Student: A histidine sits in a loop of this target, facing the binder's second helix. The target is a terminase large subunit-like endonuclease domain-containing protein from Alphaproteobacteria.

Its sequence: MLGQRCYLGLDLSATTDLTALVAFFPDSGDVRAWFWAPRDGLEEAERRDHVPYQLWARQGLLEATPGRAIDKKWIVHRLGEIVQDYDVQALAFDRWKMDEVQRYMADEGVKLTMQPWGQGFRDMSPAIDALETAILQGTLRHPSHPVLDWCLSNAVTMTDPAGNRKLVKDKSRGRIDGAVALSMAVGVAARTPAKKPSVYASRGLIAVGA

The starting 76-residue minibinder: MDEKAKRIIELAKKYLEEAEEAEEKDPEEFQRALRQLFLALAIFKIMFINDPEYKELKKEYYDLKREYFRLKAKSQ

The two are predicted to dock like this:
């Protein structure tokens, strides 16, 4: 997967919840996932959610960051590594929580294309449609990531009167952050402009020193 | 609507068949097929489990889910 083009979906935690970052590689169908949780709340989170967060952290399946809330610098550091490893086409994100992340990205020199993507019915409905299509076409490969599997198992859709869909928890417990992030990554990939064929390049503006 | 739910169930059946064919012959193909089966079942649940219209497909879903866990347990 090194050097391959990918699209990212980021579901930021507001405070003490799980944060998920998912990369979708449209050429291979591969998926990678990264998770963060505050270290100081992990034991209580295990009792609440009935999954082994501390074991997952030991296995490298999620990162337990110091403190009671996720320090966004940890996410930005990982984004910097991802940008160096892969050809990142866009990052889908919910703008309501991204000001701090964008400031840290600027401070660390992390540059990538940002695509606002709300998590309500309007923006999530096309993301869910794209995920459904990727499954039906057989173009999505599951990475065998237990935290992502768990998030998927907790998710269902809710439909508004217009037929738009968004992701919600199946039960009051558990997390769906990985499922939301996956849907956003596949959704922003589906919005990718068509590749420029060599014939049509002669008709378009070719910027040399823009 | 009903066409997409049926197509996902058909896809899950295909992956189950692939997993069963590979089970004692090709460990990598077995794991790939089993992961794809999980994904198809997860997506069917996400998209359709709460819709009362898909009663018969839900029965097939639960049968396939039971087969998934049977194969998963034997592979451990």
């Amino acid at each position: 997967m090194l050097g391959q083009r990918c699209y990212l979906g980021l579901d930021l935690s507001a405070t003490t919840d799980l944060t998920a970052l998912v990369a979708f590689f449209p050429d291979s169908g591969d998926v990678r996932a990264w998770f963060w949780a505050p270290r100081d709340g992990l034991e209580e989170a295990e009792r609440r959610d009935h999954v082994p967060y501390q074991l997952w952290a030991r296995q490298g399946l999620l990162e337990a960051t110091p403190g009671r809330a996720i320090d966004k610098k940890w996410i930005v550091h990982r984004l910097g590594e991802i940008v160096q490893d892969y050809d990142v086409q866009a990052l889908a994100f919910d703008r309501w929580k991204m000001d701090e992340v964008q400031r840290y990205m600027a401070d660390e020199g992390v540059k990538l294309t940002m695509q606002p993507w709300g998590q309500g019915f309007r923006d999530m409905s096309p993301a869910i449609d794209a995920l459904e299509t990727a499954i039906l076409q057989g173009t999505l490969r599951h990475p065998s990531h237990p935290v992502l599997d768990w998030c998927l198992s907790n998710a269902v859709t809710m439909t508004d009167p217009a037929g738009n869909r968004k992701l919600v928890k199946d039960k009051s417990r558990g997390r769906i952050d990985g499922a939301v992030a996956l849907s956003m990554a596949v959704g922003v990939a589906a919005r990718t402009p068509a590749k420029k064929p060599s014939v049509y390049a002669s008709r378009g503006l070719i910027a040399v020193g823009a | 609507m009903d066409e997409k739910a049926k197509r996902i169930i058909e896809l899950a059946k295909k992956y189950l068949e692939e997993a069963e064919e590979a089970e004692e012959k090709d460990p990598e193909e077995f794991q790939r097929a089993l992961r794809q089966l999980f994904l198809a079942l997860a997506i069917f649940k996400i998209m359709f489990i709460n819709d009362p219209e898909y009663k018969e497909l839900k029965k097939e879903y639960y049968d396939l889910k039971r087969e998934y866990f049977r194969l998963k347990a034997k592979s451990q």

What surrounds that histidine?

Tutor: That is the target's His142, met by binder Arg35, Gln36, Phe38 and Leu39. The binder also covers a target helix bearing Ile128, Glu132, Ile135 and Leu136. Throughout, residues numbered above 100 are the target's, the others the binder's. All structures and binding effects here are predicted by computation, not measured in a laboratory. Each design is compared with the template, meaning the best so far.

Student: With methionine in place of Gln36 and valine in place of Met47, is binding tighter?

Tutor: No, it is predicted to be about as tight. Met36 trades hydrogen bonds to the Leu140 and His142 backbone for packing against Arg141 and His142. Val47 still touches Glu132 but no longer reaches Ile128. Neither swap is kept.

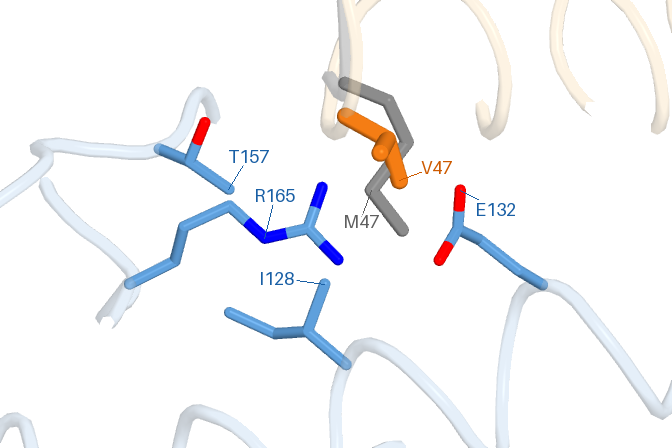
Valine (orange) in place of Met47 (gray), with target Ile128, Glu132, Thr157 and Arg165 in blue. Only one of the repeated predictions is pictured each time, with dashes for its possible hydrogen bonds; the text goes by what most predictions agree on, which may be fewer bonds.

Student: Would arginine in place of Lys4 and leucine in place of Met47 tighten or loosen the grip?

Tutor: Neither, the predictions say, so the template stays. Arg4 preserves the salt bridge to Glu132 and adds a hydrogen bond to Thr133, while Leu47, like valine, gives up Ile128.

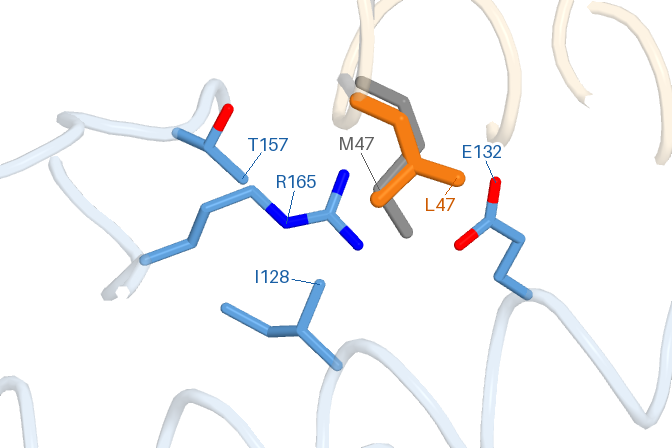
Leucine in place of Met47, near target Ile128 and Glu132.

Student: With glutamate in place of Leu11 and phenylalanine in place of Leu39, would binding remain the same?

Tutor: No, predicted binding falls sharply. Leu11 rests against Ile135 and Leu136, whereas Glu11 finds no lasting partner. Phe39 keeps leucine's contacts and adds Arg141 and Leu152. A charge probably suits that greasy helix face poorly, though the ring may share the blame.

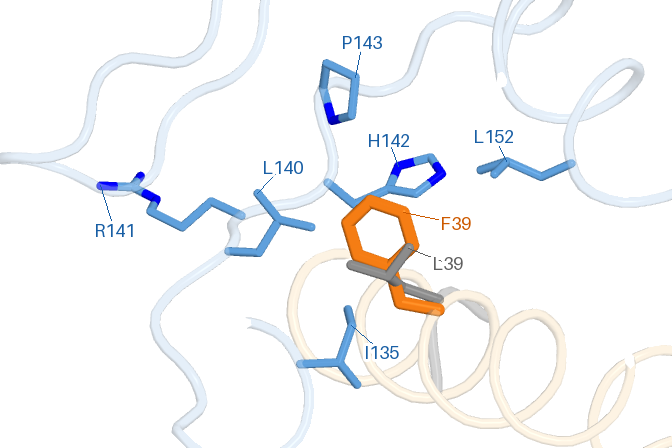
Phenylalanine in place of Leu39, near target Ile135, His142 and Leu152.

Student: Does a design with serine in place of Arg7 and tyrosine in place of Met47 bind more tightly?

Tutor: No, far less tightly, as modelled. Ser7 loses arginine's contact with Leu136. Tyr47 gains hydrogen bonds to the Ile128 and Glu132 backbone, but Lys4's salt bridge and Leu11's contact with Ile135 disappear. Accommodating the ring may disturb its surroundings.

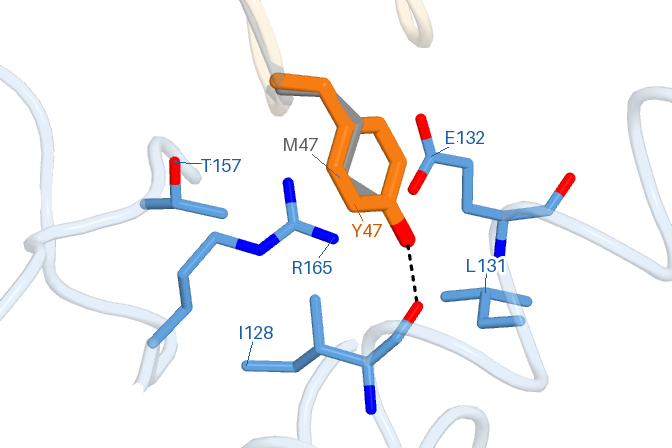
Tyrosine in place of Met47, near target Ile128, Glu132 and Arg165.

Student: Would glutamate in place of Arg32 tighten or loosen the grip?

Tutor: Neither is expected, and the swap is dropped. Arg32 has no consistent partner, while Glu32 forms a salt bridge with Arg141. Gln36 loses its bond to Leu140, perhaps cancelling any benefit.

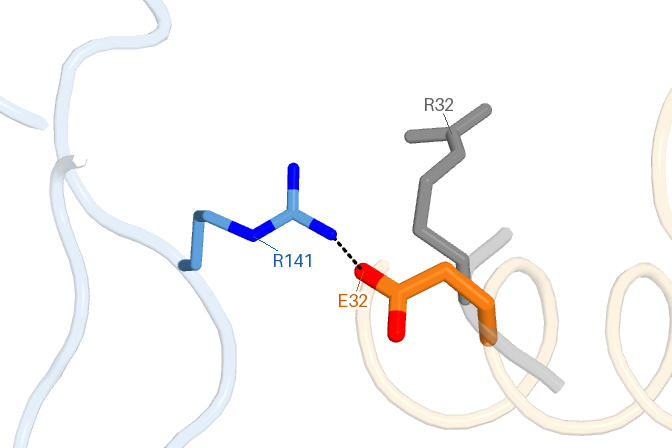
Glutamate in place of Arg32, with target Arg141.

Student: If methionine in place of Ile43 were the only difference, would binding remain the same?

Tutor: No, predicted binding increases, and this becomes the template. Met43 retains isoleucine's packing against Leu131 and Ile135 and also reaches Glu132, while Met47 picks up Arg165. A longer, flexible chain seems to fit this helix better, even though Ile46 loses some packing.

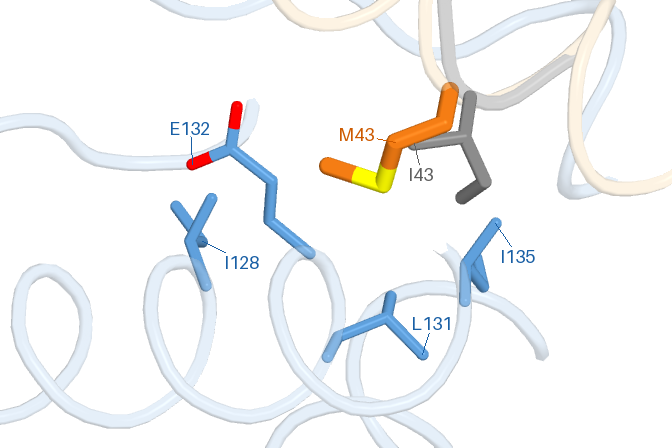
Methionine in place of Ile43, near target Leu131, Glu132 and Ile135.

Student: Do tyrosine in place of Leu11 and valine in place of Leu39 give tighter binding?

Tutor: No, computed binding is much weaker. Tyr11 hydrogen-bonds to the Leu136 backbone but leaves Ile135. Val39 loses Leu140, and Gln36's bond there goes too. The new polar contact may be poor compensation for lost hydrophobic packing.

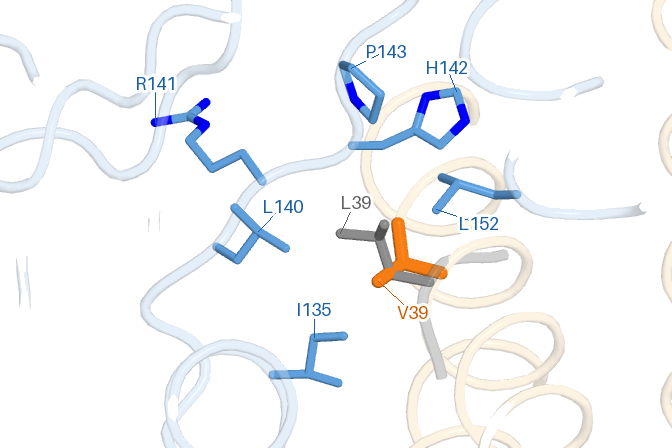
Valine in place of Leu39, near target Ile135, Leu140 and His142.

Student: Would glutamine in place of Leu39 and isoleucine in place of Ala40 tighten or loosen the grip?

Tutor: Loosen it greatly, by prediction. Gln39 hydrogen-bonds to Asp149 but abandons Ile135 and Leu140, and Ile40, like alanine, only grazes Ile135. Leu11 also comes away from Ile135 and Leu136, so poorer coverage of that patch is a plausible cause.

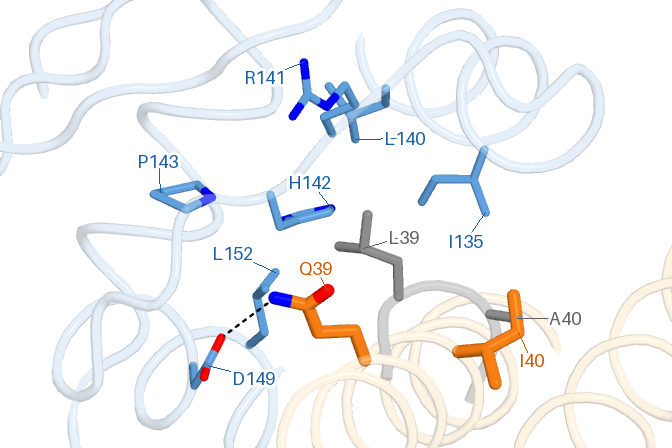
Glutamine in place of Leu39 and isoleucine in place of Ala40, near target Ile135, His142 and Asp149.

Student: With histidine in place of Arg35 and tyrosine in place of Phe48, would binding stay the same?

Tutor: No, it is predicted to increase, and both swaps enter the template. His35 stays against His142 and turns packing with Ser144 into a hydrogen bond. Phe48 only brushes Glu132, whereas tyrosine, with its added hydroxyl, hydrogen-bonds to it. This design alone cannot divide the credit.

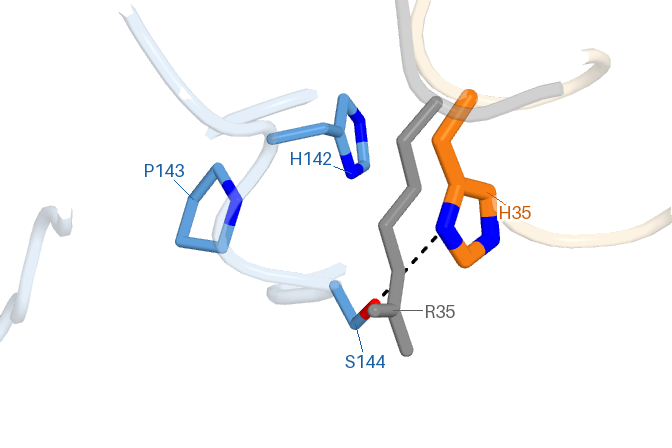
Histidine in place of Arg35, near target His142, Pro143 and Ser144.

Student: Is binding tighter with proline in place of Leu39 and arginine in place of Met47?

Tutor: No, modelled binding is far weaker. Arg47 forms a salt bridge with Glu132, but loses Ile128 and brings positive charge close to Arg165. Pro39 still touches His142, yet His35 and Gln36 lose contacts there, possibly because proline distorts the helix.

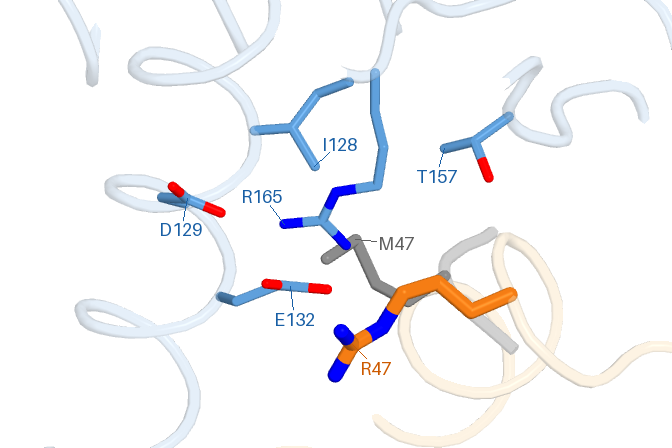
Arginine in place of Met47, near target Ile128, Glu132 and Arg165.

Student: Would arginine in place of Lys4 and glutamine in place of Arg7 tighten or loosen the grip?

Tutor: Likely neither, according to the predictions. Arg4 adds a salt bridge to Glu132 and a hydrogen bond to Thr133, while Gln7 loses most of its contact with Leu136. The template stands.

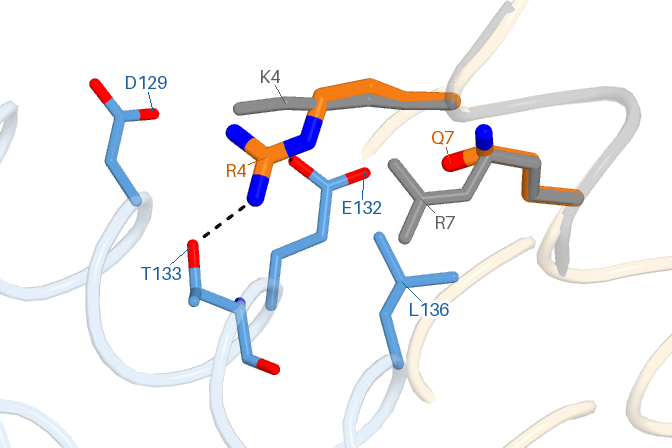
Arginine in place of Lys4 and glutamine in place of Arg7, near target Glu132, Thr133 and Leu136.

Student: With isoleucine in place of Phe38 and tyrosine in place of Ile46, would binding be unchanged?

Tutor: No, a large decrease is predicted. Phe38 spans His142, Asp149 and Leu152, but Ile38 reaches only Asp149. Tyr46 spreads beyond Ala155 to Val156 and Leu167, yet loses the backbone-to-backbone hydrogen bond with Thr157. Either loss could outweigh the added contacts.

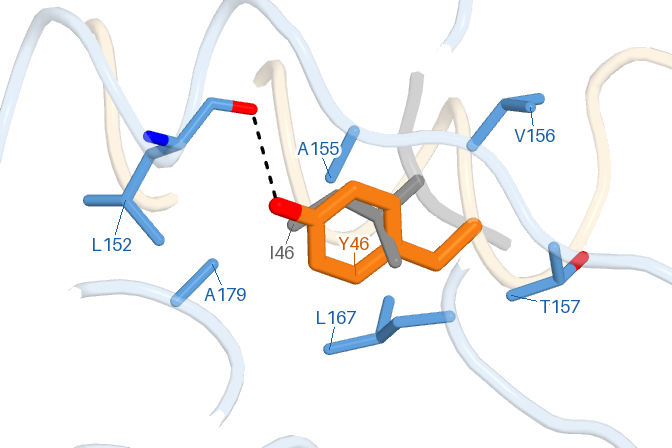
Tyrosine in place of Ile46, near target Ala155, Thr157 and Leu167.

Student: Does arginine in place of His35 make the design bind more tightly?

Tutor: No, about as tightly in the prediction, so His35 stays. Both residues lie against His142 and hydrogen-bond to Ser144. Since undoing this swap changes little, Tyr48 probably explains the pair's earlier gain.

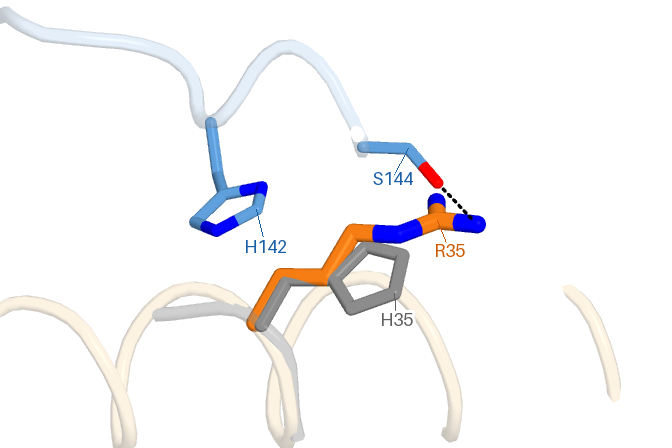
Arginine in place of His35, with target His142 and Ser144.

Student: Would arginine in place of Lys45 and glutamine in place of Met47 tighten or loosen the grip?

Tutor: Loosen it markedly, as computed. Arg45 keeps the salt bridge to Asp170 but approaches the like-charged Arg173. Gln47 hydrogen-bonds to Arg165 while leaving Ile128 and Glu132, and Tyr48's bond to Glu132 breaks. Repulsion and lost contacts may both contribute.

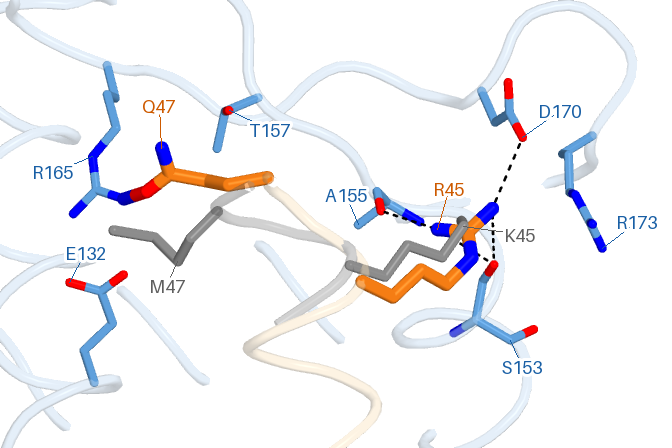
Arginine in place of Lys45 and glutamine in place of Met47, near target Glu132, Arg165, Asp170 and Arg173.

Student: With asparagine in place of His35 and alanine in place of Leu39, would binding remain the same?

Tutor: No, predicted binding increases, and both swaps are kept. Asn35 trades the hydrogen bond to Ser144 for one to the His142 backbone, and Lys45 regains a bond to the Ala155 backbone. In the outgoing template Leu39 touches only His142, which alanine also manages, so its bulk may be unnecessary. Neither swap is tested alone.

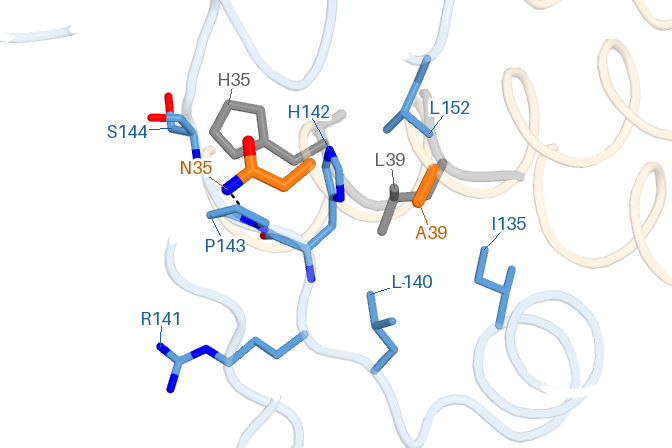
Asparagine in place of His35 and alanine in place of Leu39, near target Leu140, His142 and Ser144.

Student: Which design is best overall?

Tutor: That one, carrying Asn35, Ala39, Met43 and Tyr48. It is predicted to bind far better than the start.

Its sequence: MDEKAKRIIELAKKYLEEAEEAEEKDPEEFQRALNQLFAALAMFKIMYINDPEYKELKKEYYDLKREYFRLKAKSQ

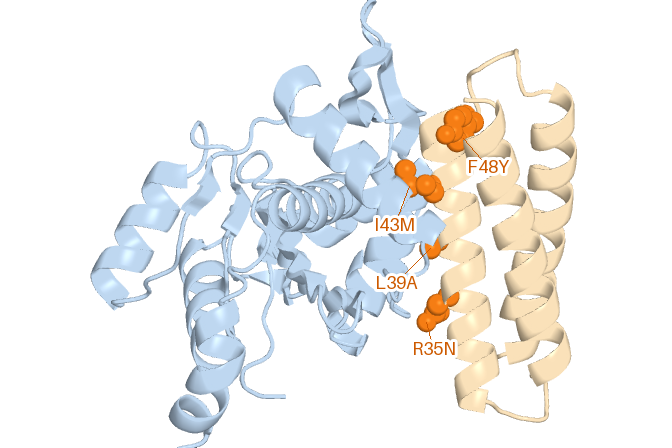
The final complex, with the target pale blue, the binder pale orange and side chains differing from the start as orange spheres.

Student: So what does this target want from a binder?

Tutor: The predictions favor hydrophobic cover along the helix from Ile128 to Leu136, supplied by Ile8, Leu11, Met43 and a nonaromatic, nonpolar residue at 47, with Tyr48 hydrogen-bonding to Glu132. At the His142 loop, they favor amides at 35 and 36 bonding to the target backbone, alongside Phe38 and a small Ala39. Lys45 pairs with Asp170, and Ile46 holds its backbone against that of Thr157.

Extra salt bridges from positions 4 and 32 bring no clear predicted gain. The predictions disfavor designs with glutamate or tyrosine at 11; tyrosine, arginine or glutamine at 47; phenylalanine, valine, glutamine or proline at 39; or Ile38 with Tyr46. Those warnings all come from paired swaps, but together they suggest avoiding like charges near the target's arginines and new polar bonds that cost hydrophobic packing.